User: A histidine on a glutamate-rich helix marks this site on thioredoxin from Candidatus Berkelbacteria. How does this nanobody meet it?

Target: MKENVTLLDFWAAWCGPCKIMHPVIEELEHEFAGKVRVVKVNVDEPTSQKMVEQYQVGAMPTYIVEKDGNVVVQYVGTQSKRTLVEALNKALD

Starting nanobody: QVQLVESGGALVQPGGSLRLSCAASGFSISNAYSRWYRQAPGKEREWVAGMSGSGKYKSYEDSVKGRFTISRDDARNTVYLQMNSLKPEDTAVYYCNVIRGEEYWGQGTQVTVSS

A model of the two together, with the target as the first chain:
């Protein structure tokens, strides 16, 4: 099975809303296991700066759905689980 | 530098058991999304099992459910795949995959199940 859909989760330890979303992101990792690649990016880690610059991330949390390397949708701020599930399902279609 | 090294692959008879190990160096696997994939000859690489960063959620491809178990030992910085009740169709090179910001792959370990 080829995984060509990625969920990027840009977060920081100082970001309260990011921590609230953590359980939701963990549920998505489980529910989309084998179908979606979930990448959690801690923006304070030195190794993350390339991705932060690449996606022009300016606020936390930011959620990006990609298909075949192309951004399909970008959300800034907390999102309901339903919103993220719908975006992922549409990208997988 | 980051490295994942799989080990434990072997030739076993049907019904046998193996435990695969994936030792990580250069980063901590704690809170990282850990996965196992396999690739049989002439086939595409396929997902086998996954474990969330917290370890709370473990997921398996249907054909291995009840037979394979993913686990992690944070103190040894190692991900495991316990494989029981092995079948000839489980024959493949098994790859460890860990995502923590970037995605890392091991070089693979060969599992052969044959009578």
């Amino acid at each position: 099975m080829k995984e060509n859909v990625t969920l990027l989760d840009f977060w920081a330890a100082w970001c309260g809303p990011c921590k609230i979303m953590h359980p939701v992101i963990e549920e998505l990792e489980h529910e989309f296991a084998g179908k979606v690649r979930v990448v959690k990016v801690n923006v304070d880690e030195p190794t993350s700066q390339k991705m932060v610059e690449q996606y022009q991330v300016g606020a936390m949390p930011t959620y990006i759905v990609e298909k075949d390397g192309n951004v399909v949708v970008q959300y800034v701020g907390t999102q309901s689980k339903r919103t993220l599930v719908e975006a992922l399902n549409k990208a997988l279609d | 530098q980051v490295q994942l090294v799989e080990s434990g692959g072997a030739l076993v008879q049907p019904g046998g058991s193996l435990r695969l190990s994936c030792a990580a160096s250069g980063f901590s696997i704690s809170n990282a999304y850990s996965r196992w994939y396999r690739q049989a000859p002439g086939k595409e690489r396929e997902w086998v099992a996954g474990m969330s960063g917290s370890g709370k959620y473990k997921s398996y491809e249907d054909s291995v459910k009840g037979r394979f178990t993913i686990s992690r030992d944070d103190a040894r910085n190692t991900v495991y795949l316990q494989m029981n009740s092995l079948k000839p169709e489980d024959t493949a090179v098994y790859y460890c995959n860990v995502i923590r910001g970037e995605e890392y792959w091991g070089q693979g370990t060969q599992v052969t199940v044959s009578s």

Model: CDR2 lies against that helix, around target Glu26 and His30, while CDR3 meets the strand from target Arg37 to Lys40. Numbering is sequential along each chain, and all mutations are in the nanobody. Structures and outcomes here are computed, with nothing measured in an assay.

User: The starting design is our baseline. Take asparagine 31 to glycine, glycine 53 to proline and serine 59 to glycine. Asn31 grazes target Lys40, Gly53 grazes target Glu26, Glu29 and Lys40, and Ser59 hydrogen-bonds to target His30. Would predicted binding stay the same?

Model: No, it would fall sharply, with no reliable pose. Glycine removes the hydroxyl that meets His30, and proline may distort CDR2, but their effects cannot be separated.

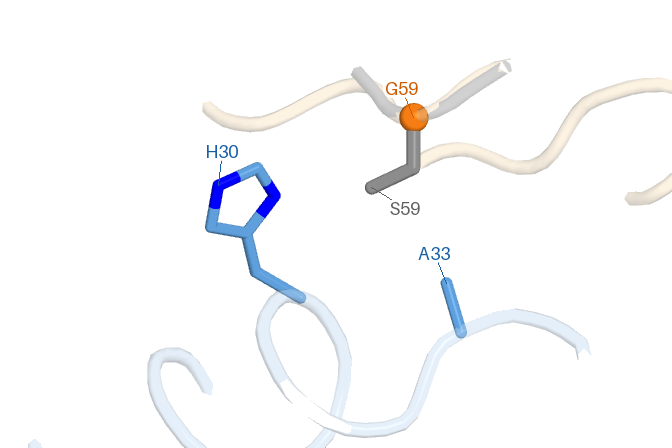
Serine 59 to glycine, overlaid on the baseline pose near target His30 and Ala33, with the old side chain gray, the new orange and the target blue. In every panel, a dashed line is a polar contact in that particular model; a bond that most other predictions lack is treated as absent in the text.

User: Assess whether tyrosine 33 to phenylalanine, glycine 53 to alanine and serine 59 to glutamate damage binding. Tyr33 rests on target Glu29, and the other two sit as before.

Model: They do; predicted binding suffers badly, and no convincing pose emerges. A glutamate may be unwelcome beside this acidic helix, or position 53 may lack room.

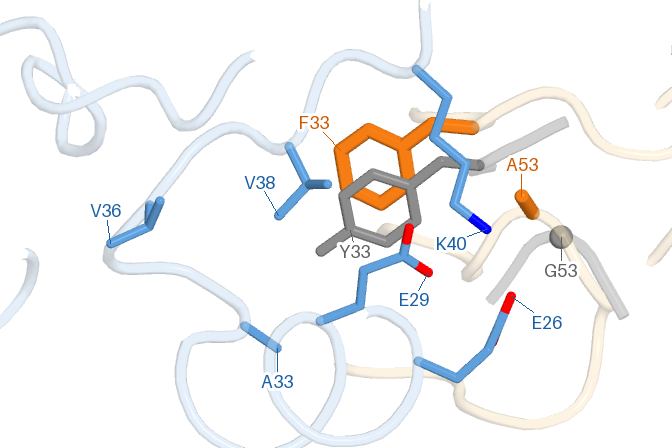
Glycine 53 to alanine and tyrosine 33 to phenylalanine, near target Glu26, Glu29 and Lys40.

User: Ser52 lies against target Glu26. Is serine 52 to threonine predicted to be an improvement?

Model: Yes, an improvement, and it becomes the baseline. Thr52 hydrogen-bonds to Glu26 and packs against both it and target Glu29. Its extra methyl probably fills space beside the nonpolar stems of these glutamates.

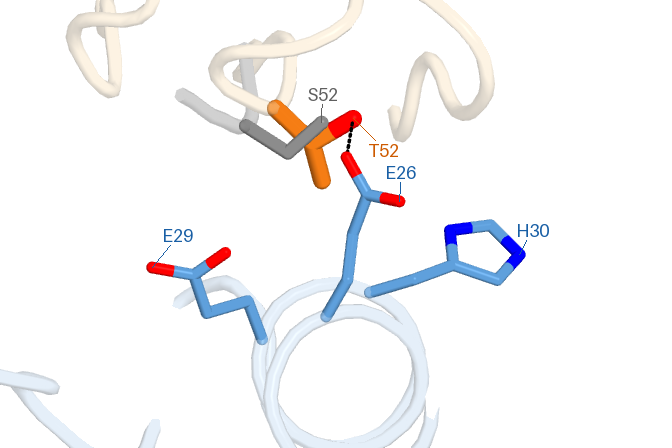
Serine 52 to threonine, beside target Glu26, Glu29 and His30.

User: Gly101 in CDR3 now only brushes target Val39 and Lys40. With glycine 101 to aspartate as the only difference, would binding remain the same?

Model: Yes, it is predicted to stay about level, so the baseline stands. Asp101 hydrogen-bonds to target Thr47, and the nanobody's Arg100 gains a backbone bond with Lys40. The cost of pulling water off a charged group may cancel those gains.

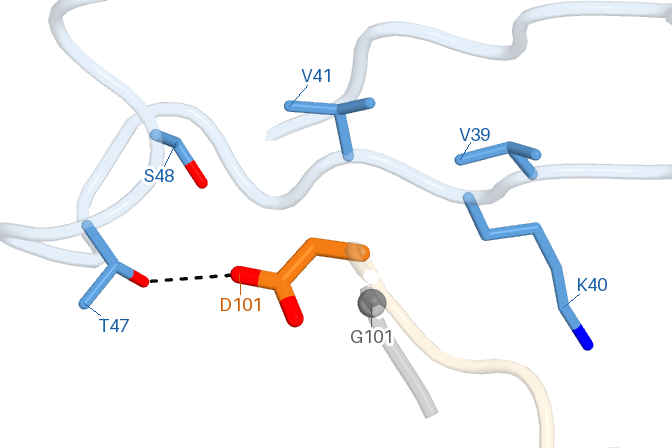
Glycine 101 to aspartate, near target Lys40, Thr47 and Ser48.

User: Do arginine 35 to leucine, threonine 52 to asparagine and glycine 101 to phenylalanine hurt? Arg35 forms a salt bridge with target Glu3, Thr52 holds target Glu26 and Glu29, and Gly101 skims the strand.

Model: They do; expected binding drops steeply, without a trustworthy pose. Losing the charge, reshaping position 52 or adding a bulky ring could each contribute.

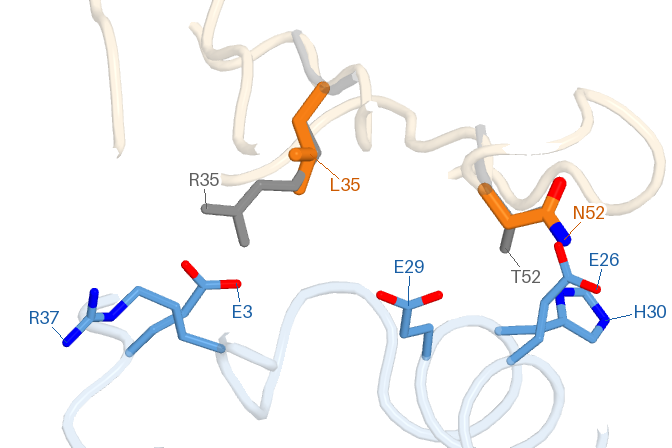
Threonine 52 to asparagine and arginine 35 to leucine, overlaid on the baseline pose near target Glu3, Glu26 and Glu29.

User: Is a candidate with isoleucine 29 to phenylalanine, glycine 101 to aspartate and glutamate 102 to leucine an improvement? Ile29 and Glu102 have no lasting target contact, and Gly101 has only its light ones.

Model: Yes, a predicted improvement, and all three carry forward. Asp101 again bonds to target Thr47, Phe29 and Leu102 make no stable contact, and Thr52 loses its hydrogen bond to target Glu26. The contacts don't explain the gain. Since aspartate alone is neutral, the other two may help by shaping the loops.

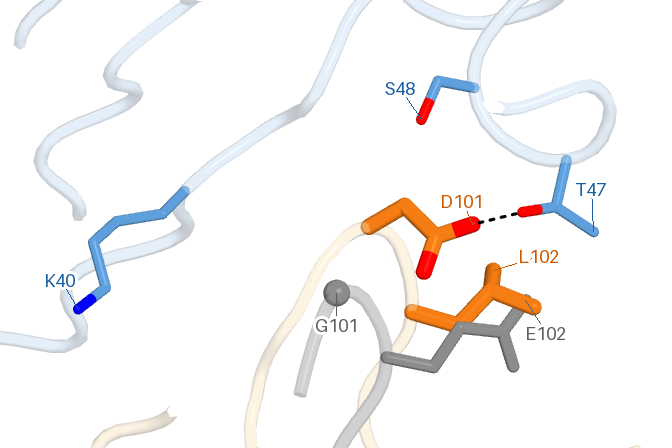
Glycine 101 to aspartate and glutamate 102 to leucine, near target Lys40, Thr47 and Ser48.

User: Would binding be unchanged by isoleucine 99 to phenylalanine, arginine 100 to leucine and aspartate 101 to glycine? Ile99 packs against target Arg37 and Val39, Arg100 grazes target Val39, Lys40 and Glu45, and Asp101 bonds to target Thr47.

Model: No, it is predicted to decrease, so the baseline stays. Phe99 keeps both partners, Leu100 just reaches Lys40, and Gly101 makes a backbone bond with Lys40 in place of the Thr47 bond. The nanobody's Tyr37 gains packing on target Glu3, while Arg35 loses its salt bridge there. The ring may fit the strand less well, though it isn't isolated.

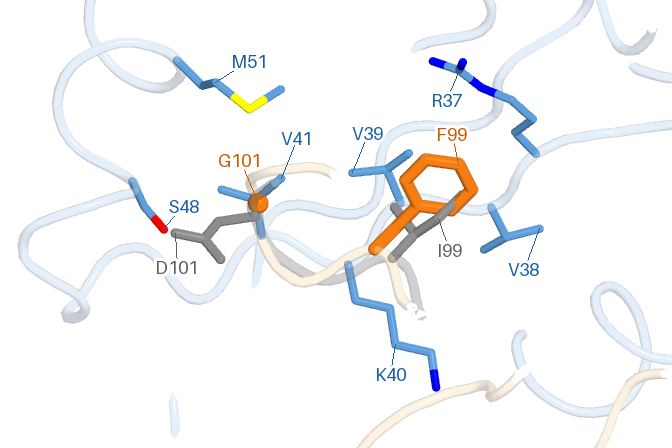
Aspartate 101 to glycine and isoleucine 99 to phenylalanine, near target Arg37, Val39 and Lys40.

User: Assess whether tyrosine 33 to glycine, threonine 52 to valine and arginine 100 to glutamine do harm. Tyr33 leans on target Glu29, Thr52 on target Glu26, and Arg100 keeps its glancing contacts.

Model: They don't; modelled binding improves, making this the baseline. Val52 packs against both glutamates, Gly33 and Gln100 only graze target Glu29 and Lys40 respectively, and the nanobody's Tyr37 gains packing on target Glu3. Valine keeps threonine's branched shape without a hydroxyl to bury, which may help, though the credit could lie with any of the three.

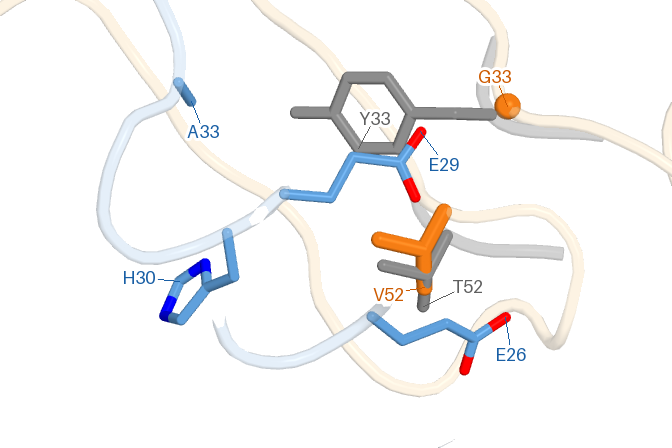
Threonine 52 to valine and tyrosine 33 to glycine, beside target Glu26, Glu29 and His30.

User: Tyr57 lies across target Glu26, Glu27 and His30. Is tyrosine 57 to arginine predicted to improve on the baseline?

Model: No, it is a big step backward. Arg57 retains only the His30 packing, despite a charge that complements the glutamates. A flat ring apparently covers this helix face better than a flexible chain.

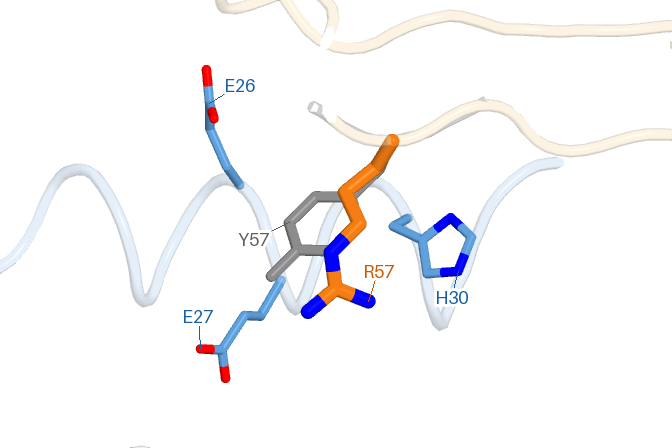
Tyrosine 57 to arginine, beside target Glu26, Glu27 and His30.

User: Would binding hold steady with arginine 35 to tyrosine, tyrosine 57 to arginine and serine 59 to alanine? Arg35 now lacks a steady partner, Tyr57 covers the helix, and Ser59 bonds to target His30.

Model: No, the prediction is far weaker, with no dependable pose. Arg57 is costly even alone, and alanine cannot make the His30 bond, which may add to the damage.

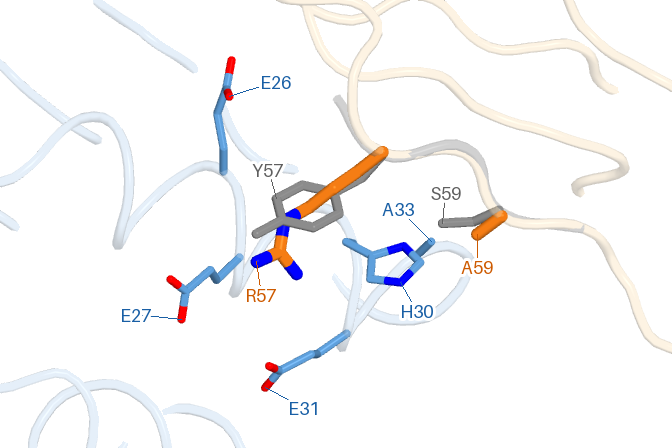
Tyrosine 57 to arginine and serine 59 to alanine, overlaid on the baseline pose near target Glu26, Glu27 and His30.

User: Are arginine 35 to leucine, serine 54 to glycine and aspartate 101 to glutamate damaging? Arg35 is unpaired, Ser54 bonds to target Glu26 through backbone and side chain, and Asp101 now hovers near target Val39, Lys40, Thr47, Ser48 and Met51.

Model: They are; computed binding suffers greatly, and the pose is unresolved. Losing the hydroxyl that helps hold Glu26 is a plausible cause, but an unconfirmed one.

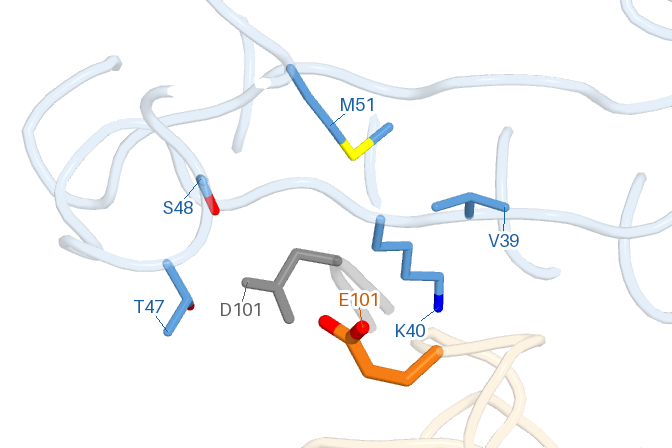
Aspartate 101 to glutamate, overlaid on the baseline pose near target Lys40, Thr47 and Met51.

User: Do glycine 53 to proline, serine 59 to leucine and aspartate 101 to glycine make a better candidate? Gly53 brushes target Glu26, Ser59 bonds to target His30, and Asp101 touches only lightly.

Model: No, a much poorer one is predicted, with no credible pose. Every candidate changing position 53 also changes 59, so either a tight turn or the His30 bond could be the sensitive point.

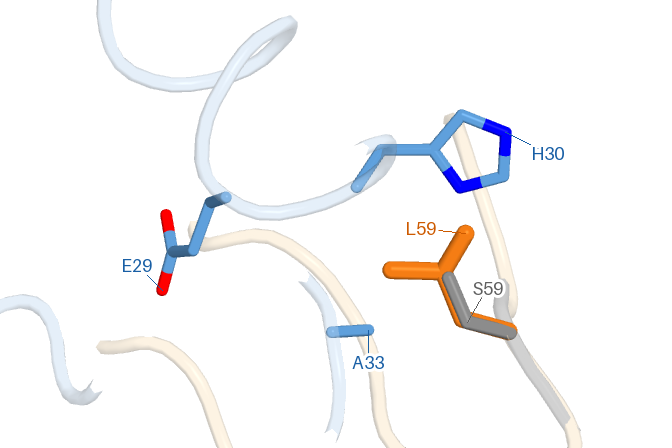
Serine 59 to leucine, overlaid on the baseline pose near target Glu29, His30 and Ala33.

User: Val52 sits against target Glu26 and Glu29. If valine 52 to serine were the only difference, would binding remain the same?

Model: No, it is expected to fall a long way. Ser52 keeps the Glu26 packing but loses Glu29. Together with the threonine result, this suggests that a branched side chain spanning both glutamates matters more than a hydroxyl.

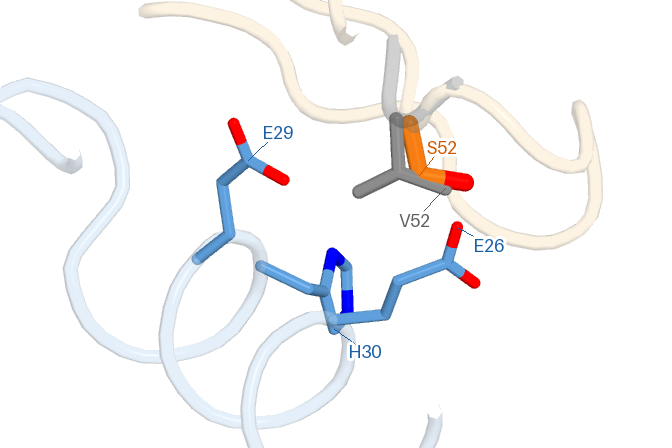
Valine 52 to serine, beside target Glu26, Glu29 and His30.

User: Assess valine 52 to serine with isoleucine 99 to threonine and aspartate 101 to tyrosine. Val52 spans the target glutamates, Ile99 rests on target Arg37 and Val39, and Asp101 is loosely placed. Does binding suffer?

Model: It does, severely, in the prediction. Ser52 bonds to target Glu26 but misses Glu29, and Thr99 merely skims the strand. Tyr101 packs against target Thr47, and the nanobody's Arg35 reaches target Arg37 and the Val38 backbone. These additions apparently cannot replace the lost packing, and Ser52 alone could account for the drop.

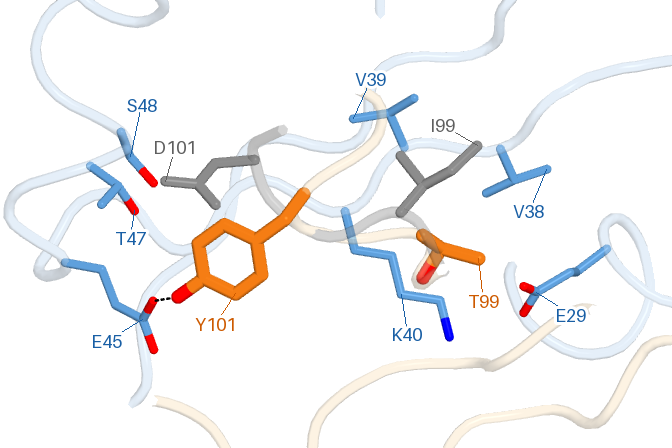
Aspartate 101 to tyrosine and isoleucine 99 to threonine, near target Val39, Lys40 and Thr47.

User: Are arginine 35 to proline, isoleucine 99 to arginine and glutamate 103 to isoleucine an improvement? Arg35 is unpaired, Ile99 covers target Arg37 and Val39, and Glu103 forms a salt bridge with that arginine.

Model: No, they are a large predicted setback, and no pose is convincing. Target Arg37 would lose an acidic partner and face another positive charge, while proline could disrupt a nanobody strand.

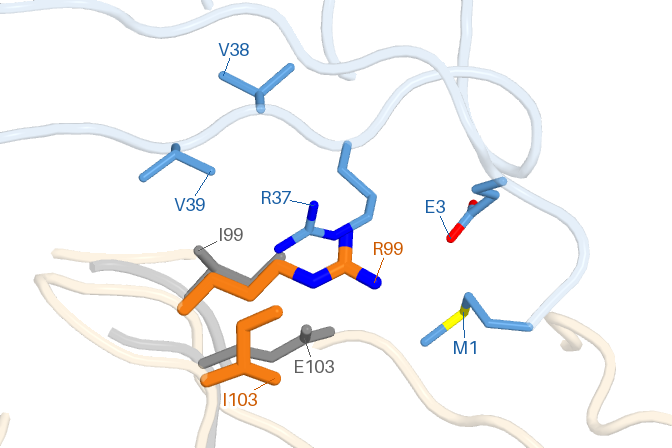
Isoleucine 99 to arginine and glutamate 103 to isoleucine, overlaid on the baseline pose near target Arg37 and Val39.

User: Would phenylalanine 29 to isoleucine, glycine 33 to arginine and glutamine 100 to glycine leave binding unchanged? Phe29 has no steady contact, Gly33 grazes target Glu29, and Gln100 grazes target Lys40.

Model: No, modelled binding decreases greatly. Arg33 packs against Glu29 and Lys40 and bonds to the target Val38 backbone, Ile29 and Gly100 engage no more than their predecessors, and the nanobody's Tyr37 loses target Met1. The long arginine may shift the docking, but the contacts leave the cause unclear.

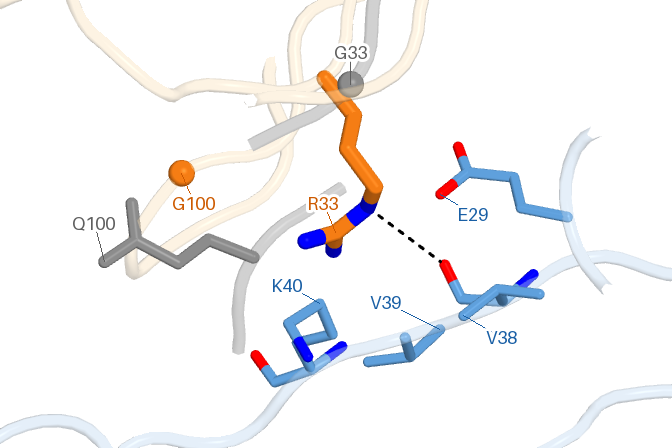
Glycine 33 to arginine and glutamine 100 to glycine, near target Glu29, Val38 and Lys40.

User: Do glycine 33 to arginine, isoleucine 99 to phenylalanine and aspartate 101 to tyrosine damage binding? Gly33 is close to target Glu29, Ile99 lies on target Arg37 and Val39, and Asp101 has only faint contacts.

Model: They do; predicted binding is far worse. Arg33 forms a salt bridge with Glu29 and bonds to the target Val38 backbone, and Tyr101 meets target Glu45. However, Phe99 keeps only Val39, and the nanobody's Tyr37 loses its packing on target Glu3. The combined bulk may unsettle the fit.

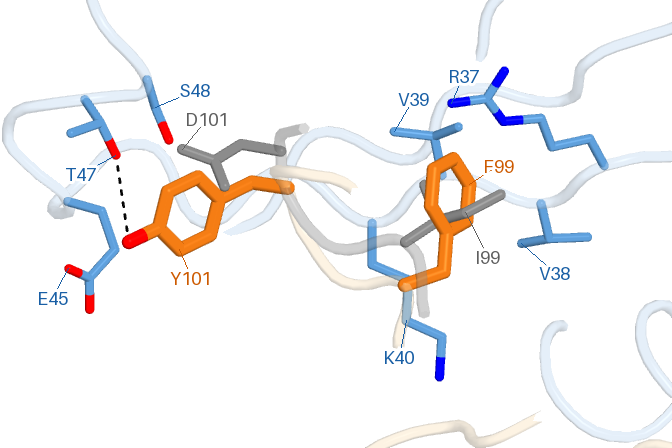
Aspartate 101 to tyrosine and isoleucine 99 to phenylalanine, near target Arg37, Val39 and Glu45.

User: Which design comes out best, and what does this target want?

Model: The best is the baseline carrying Phe29, Gly33, Val52, Gln100, Asp101 and Leu102. It is predicted to bind far better than the start, with a confidently modelled interface.

Final nanobody: QVQLVESGGALVQPGGSLRLSCAASGFSFSNAGSRWYRQAPGKEREWVAGMVGSGKYKSYEDSVKGRFTISRDDARNTVYLQMNSLKPEDTAVYYCNVIQDLEYWGQGTQVTVSS

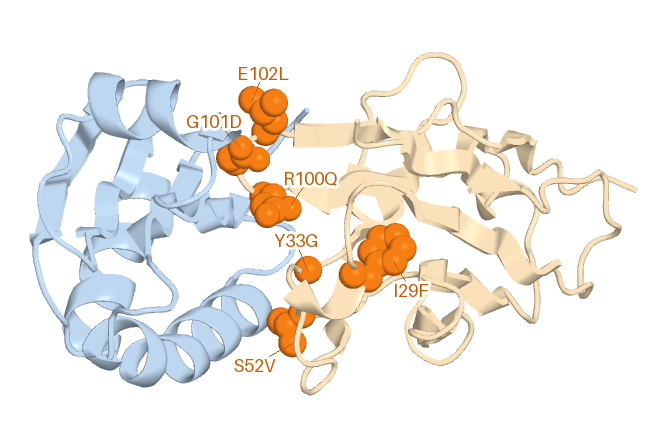
The final complex, with the target pale blue, the nanobody pale orange and side chains that differ from the start as orange spheres.

Along the target helix, the predictions favor a small branched residue at nanobody position 52 against Glu26 and Glu29, and tyrosine at 57 across Glu26, Glu27 and His30. Single mutations support both. The best design also keeps Gly53 and the serines at 54 and 59, which bond to Glu26 and His30, though these change only in combinations.

On the target strand, the favored arrangement, also untested singly, is Ile99 against Arg37 and Val39, with acidic Glu103 pairing with Arg37. The framework completes the interface: Tyr37 meets target Met1 and Glu3, Glu44 meets Lys2, Trp47 covers Ala33 and Gly34, and Trp105 rests on Met1.

The predictions argue against serine at 52, arginine at 57 and, less certainly, arginine at 33 or replacing Ile99. Although the helix is acidic, they favor close packing against it over added positive charge.